Side-chain replacements in a minibinder against a bacterial protein

The starting design is a 92-residue minibinder that lays its first helix across the strands and helices of its target, a bacterial protein annotated as "RNA signal recognition particle 4.5S RNA". Every structure and outcome here reflects a computer model's view of the interface, not a laboratory measurement.

Starting design: SKPRPGLSPEENEELEEREILEYAWSLEYAPRIYSLLEVYRDEGVAALKESGEAFEAVKAEFERDFRRIFGEKMFRELKGFFDEQFERIRRQ

Target: MAYVDGFLLPVPTKNLAAYRKVSRQAGKIWMEYGALAYTECVADDLDDERRAMFARSVKLKPDETLVFSWILYKSRAERNRINKKVTADPRLKAPEAMPFDMKRMVWGGFKTLVQL

Along that first helix, binder Ala24, Trp25 and Leu27 meet a patch that includes target Val11, Tyr19 and Val22. Farther on, binder Asp42 forms salt bridges with target Arg76 and Arg79. The second and third helices contribute Ile69, against target Thr87 and Ala88, and Met74, against target loop residues Pro95 and Met98. Each trial is made from and compared with the template, meaning the best design so far.

1. What happens with Y34A, in the first helix? The replacement is computed to be strongly favorable and becomes the template. Binder Tyr34 lies against target strand residues Phe7 and Trp107, while alanine keeps only Trp107. Elsewhere, binder Ser26 and Glu77 gain hydrogen bonds to the backbone of target Phe100 and Met98, and binder Ile33 reaches Met98. Removing the bulky ring probably lets the binder settle against this loop.

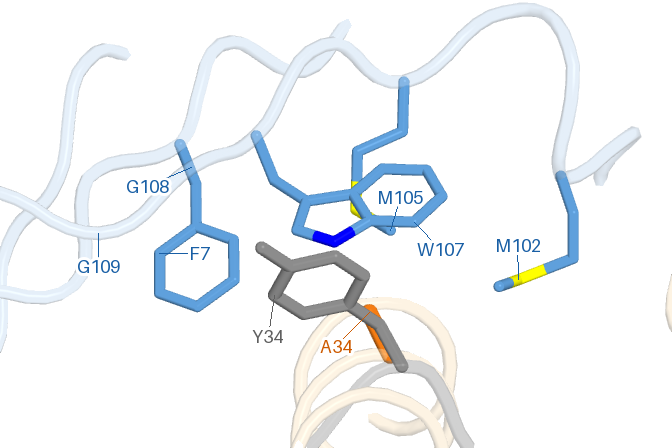
Y34A near target Phe7 and Trp107, with the old side chain gray, the new one orange and target residues blue. These views use one predicted model apiece and draw its polar contacts as dashes; the text goes by what most predictions agree on, which may be fewer bonds.

2. Does K73R, in the third helix, make a difference? It is computed to be neutral, so the template stays. Binder Lys73 only grazes target Glu96, and arginine does little more, brushing Glu96 and Ala97. The positive charge is conserved, and neither side chain finds a firm partner.

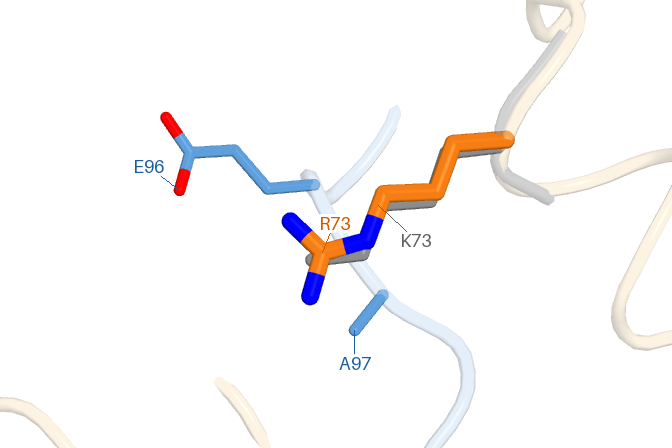
K73R beside target Glu96 and Ala97.

3. How does P31K, within the first helix, fare? The computed effect is favorable by a large margin, and Lys31 joins the template. Proline touches target Phe7 and Met105. Lysine lies along target Phe7 and Leu9, hydrogen bonds to Tyr19, Tyr38 and Ser69, and forms a salt bridge with Glu40, although binder Tyr29 loses two hydrogen bonds to the target backbone. Proline strains a helix, so the gain may come both from removing it and from extending a long side chain into this pocket.

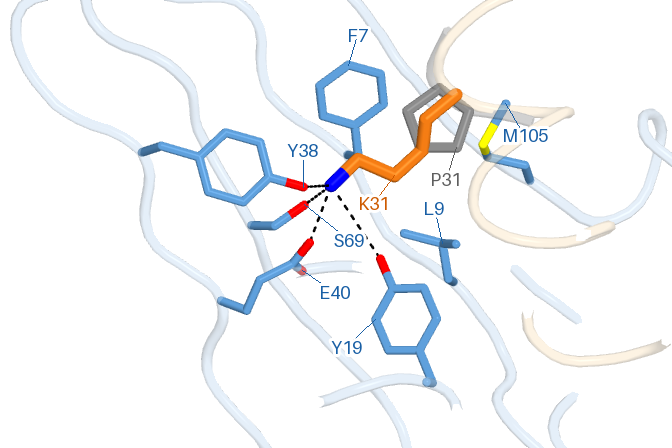
P31K among target Phe7, Leu9, Tyr19, Tyr38, Glu40 and Ser69.

4. What does M74I do in the third helix? The result is computed to be about even, and the template is unchanged. Isoleucine keeps methionine's contact with target Met98 and adds Ala97, while binder Tyr29 regains its hydrogen bond to the backbone of target Lys93. Either nonpolar side chain seems to suit this loop.

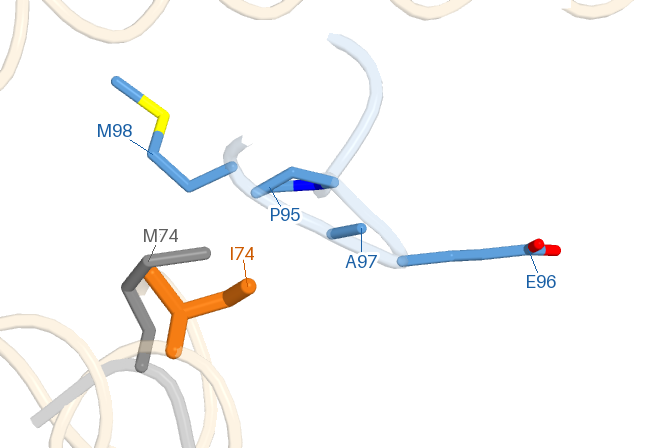
M74I next to target Ala97 and Met98.

5. What comes of I20H+L27Y+S35N, all in the first helix? Together they are computed to be unfavorable and are not kept. Binder His20 loses the packing and backbone hydrogen bond that isoleucine has with target Asn15. Binder Tyr27 keeps leucine's neighbors and adds target Pro12, and binder Asn35 adds contact with target Phe7 and a hydrogen bond to Asn83. Binder Tyr23 and Ser26, however, lose interactions with target Phe100. A looser hold at position 20 or crowding at 27 could be responsible, but the trial cannot separate them.

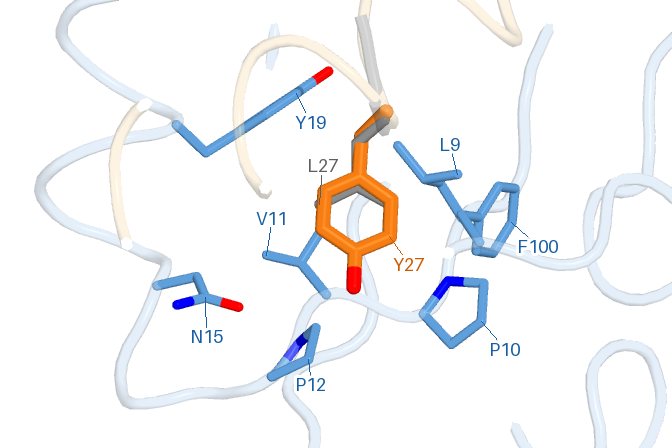
L27Y among target Leu9, Val11, Pro12, Tyr19 and Phe100.

6. How does I20V+Y29Q+K31M, on the same helix, compare? It is computed to be level with the template, which stays. Binder Val20 still touches target Asn15, without the backbone hydrogen bond, and binder Gln29 keeps target Pro95 and Met98 but not Ala94. Binder Met31 gives up lysine's hydrogen bonds and salt bridge, resting against target Phe7, Leu9 and Tyr38. Unless the other replacements compensate, this suggests that a long, helix-compatible side chain matters more at position 31 than charge does.

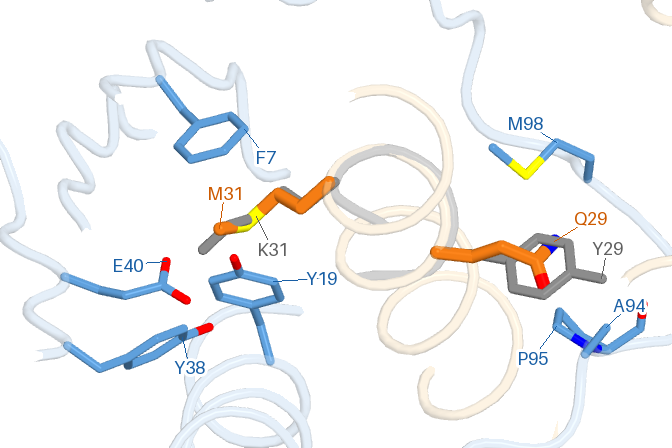
K31M and Y29Q with target Phe7, Tyr38, Glu40, Pro95 and Met98.

7. What follows from E38Q, which removes a charge from the first helix? The replacement is computed to be neutral and is set aside. Binder Glu38 touches and hydrogen bonds to target Trp107. Glutamine keeps the touch, loses the bond and reaches target Arg79, so the negative charge appears dispensable.

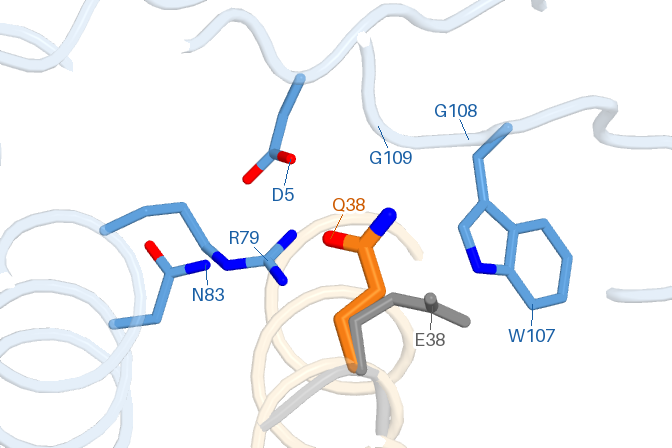
E38Q near target Arg79 and Trp107.

8. Does ring size matter in W25Y, also in the first helix? Little change is computed, and the template keeps tryptophan. Binder Trp25 spans target Val22, Leu92 and Lys93, whereas tyrosine reaches only Val22. Binder Met74 meanwhile picks up target Pro95. The larger ring's extra reach does not seem essential.

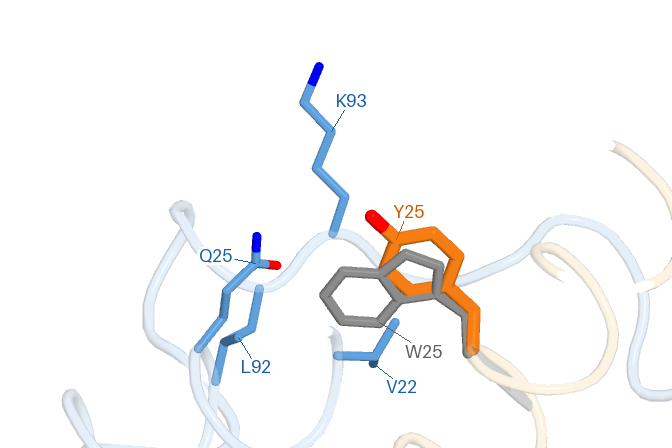
W25Y with target Val22, Leu92 and Lys93.

9. What about E22M, earlier in that helix? This is computed to be neutral too, leaving the template as it is. Binder Glu22 skims target Pro95, Glu96 and Ala97, and methionine skims only Ala97. Removing an acid near target Glu96 might be expected to ease repulsion, but the position is probably too peripheral for that to count.

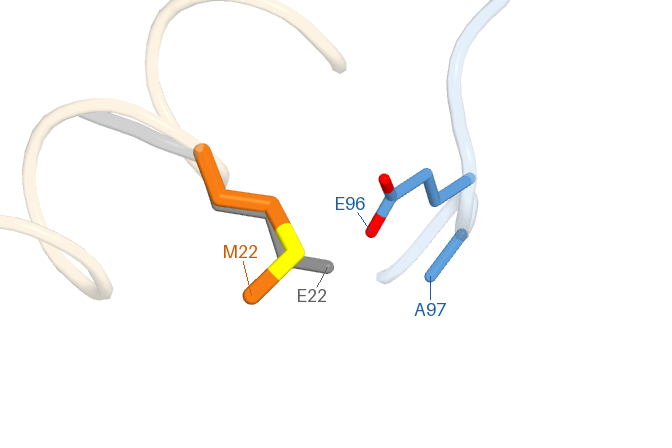
E22M beside target Glu96 and Ala97.

10. And E22D, a shorter acid at the same position? The computed outcome is essentially unchanged, so glutamate stays. Aspartate trades glutamate's faint contacts with the target loop for no lasting contact at all. Together with the methionine result, this suggests that binder position 22 contributes little.

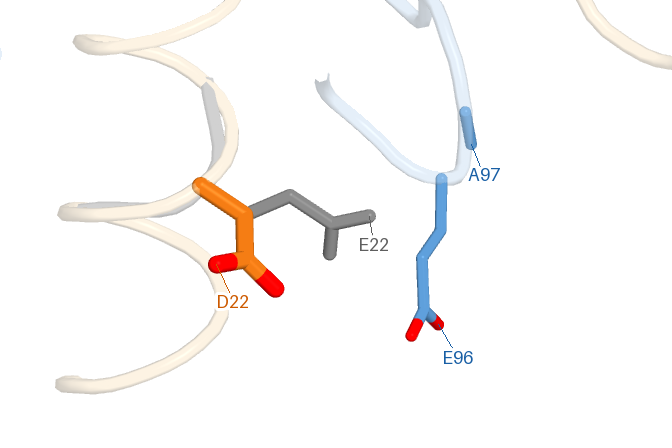
E22D with target Glu96 and Ala97.

11. How does V39H, toward the far end of the first helix, turn out? It is computed to be unfavorable, and valine stays. Both side chains rest on target Asn80 and Lys84, so the local contacts do not explain the result. Farther away, binder Ile20 and Lys31 lose hydrogen bonds to target Asn15 and Ser69, and binder Arg32 switches backbone partners. The larger, more polar ring may shift the whole helix.

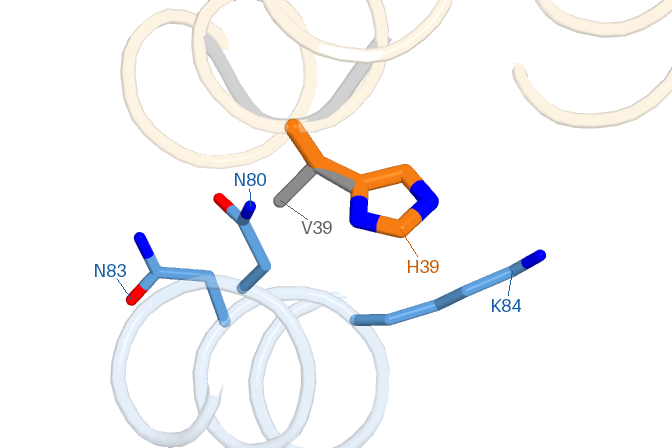
V39H against target Asn80, Asn83 and Lys84.

12. What is the effect of E28W+Y40E+E61D, across the first two helices? The set is computed to be unfavorable and is dropped. Binder Trp28 keeps glutamate's contacts with target Val22 and Ala26, adding Ser23, Trp30, Leu92 and a hydrogen bond to Tyr38. Binder Glu40 hardly reaches target Lys84, on which the tyrosine rests, and binder Asp61 loses glutamate's faint touch on that lysine. Binder Ser35 also parts from target Asn83. Weaker packing on this target helix, or the bulk of tryptophan, may outweigh the added contacts, though no single replacement can be blamed.

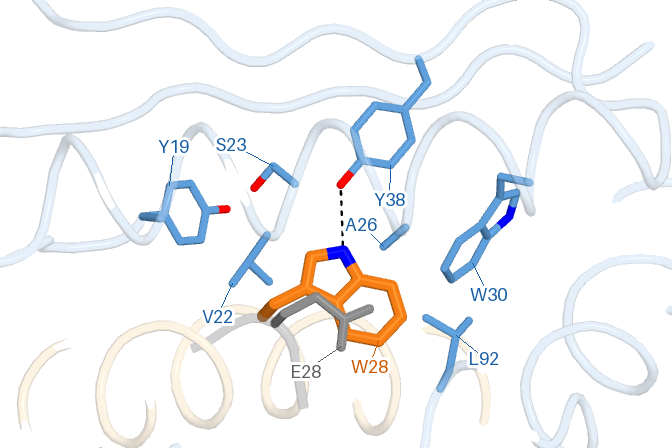
E28W among target Val22, Ser23, Ala26, Trp30, Tyr38 and Leu92.

13. Does the added methyl group of S26T, in the first helix, change anything? The variant is computed to be on a par with the template and is not adopted. Binder Ser26 touches target Met98 and Pro99 and hydrogen bonds to the backbone of Phe100. Threonine loses that bond and sits against target Pro95 and Pro99. A new salt bridge between binder Glu84 and target Lys103 may help offset the loss.

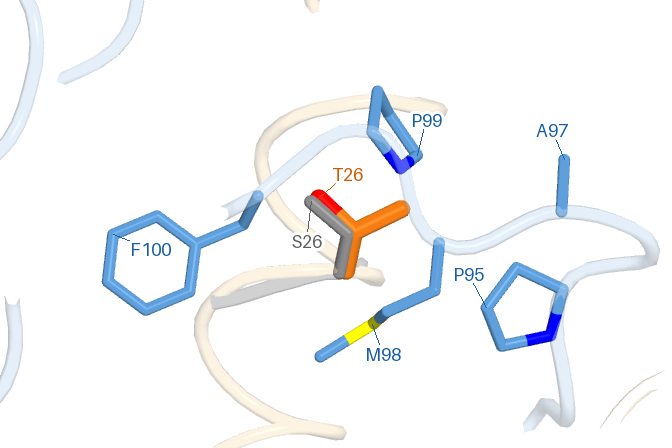
S26T alongside target Pro95, Met98, Pro99 and Phe100.

14. What happens when M74A shortens a side chain in the third helix? The computed effect is neutral, and the template holds. Alanine loses methionine's contact with target Met98 and finds no other, while binder Leu78 comes to touch target Met102. A large side chain at binder position 74 appears optional in this setting.

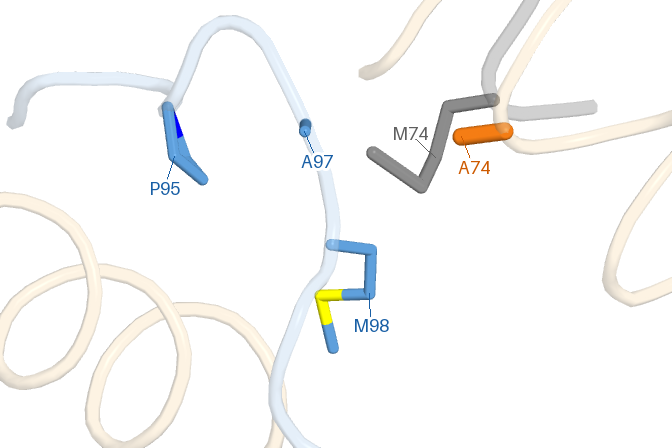
M74A near target Pro95, Ala97 and Met98.

15. How does Y29A+E38Q+M74I, across the first and third helices, fare? The combination is computed to be favorable, and all three replacements enter the template. Binder Ala29 keeps target Pro95 but gives up tyrosine's contacts with Ala94 and Met98. Binder Gln38 moves its hydrogen bond from target Trp107 to Asp5, and binder Ile74 adds target Ala97. In the second helix, binder Phe70 now meets target Ala94, and binder Glu61 forms a salt bridge with target Lys84. E38Q and M74I are each neutral alone, so room freed at position 29 may matter, but Y29A is not tested alone and the three may act jointly.

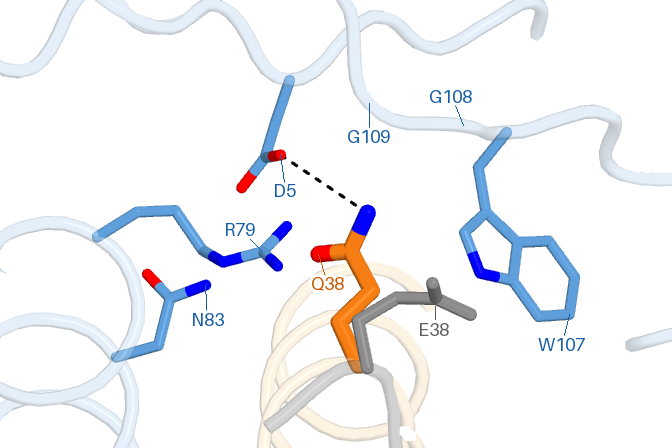
E38Q with target Asp5, Arg79 and Trp107.

16. What does E28L+I69N+E77S, one replacement in each helix, bring? No clear difference is computed, so the template stands. Binder Leu28 touches target Val22 and Ala26, as glutamate does, and binder Asn69 keeps isoleucine's place on target Thr87 and Ala88. Binder Ser77 loses glutamate's contact with target Ala97 and its hydrogen bond to the backbone of Met98. These positions seem tolerant, although opposing effects could be cancelling.

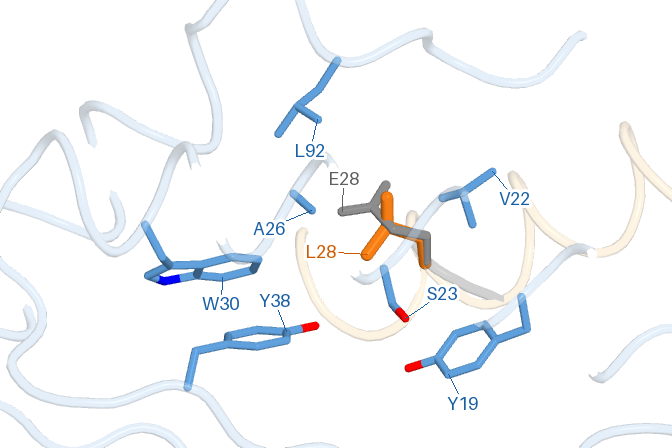
E28L near target Val22 and Ala26.

The best design overall comes from trial 15 and carries Y29A+P31K+Y34A+E38Q+M74I. It is computed to be far more favorable than the start, and its interface is predicted with confidence.

Final design: SKPRPGLSPEENEELEEREILEYAWSLEAAKRIASLLQVYRDEGVAALKESGEAFEAVKAEFERDFRRIFGEKIFRELKGFFDEQFERIRRQ

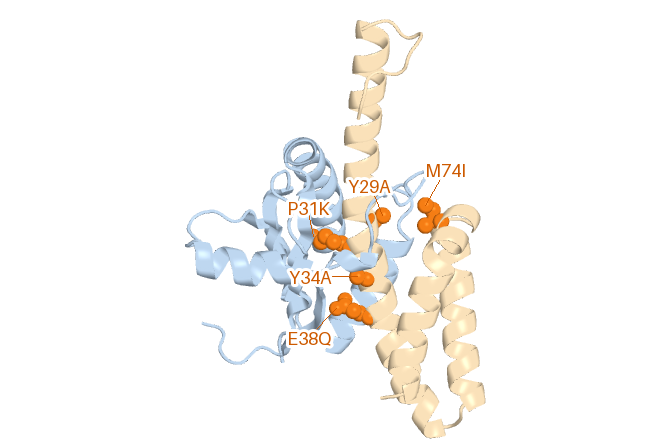
The whole final complex, with the target pale blue, the binder pale orange and side chains that differ from the start as orange spheres.

The predictions favor a binder whose first helix carries most of the interface, with the clearest preferences at two positions facing the target's strands. Binder position 34 does best with a small side chain against target Trp107. Position 31 calls for a long one that suits a helix: lysine pairs with target Glu40, Tyr38 and Ser69, though methionine is tolerated in one combination. Alanine at binder position 29 is favored in company with Gln38 and Ile74.

Around these, the favored design keeps nonpolar binder residues in place: Ile20 on target Asn15, Leu27 on target Leu9, Val11, Tyr19 and Phe100, and the compact Val39 on target Asn80. Acids answer the target's basic helix, with binder Asp42 at target Arg76 and Arg79, and binder Glu61 and Asp65 at target Lys84, although no trial isolates these pairs. Binder positions 22, 25, 26, 38, 73 and 74 accept the single replacements tried.

The predictions argue against proline at binder position 31, tyrosine at 34 and histidine at 39, and against I20H+L27Y+S35N and E28W+Y40E+E61D as sets. On this target, they favor side chains sized to the available space over bulky ones that simply touch more residues.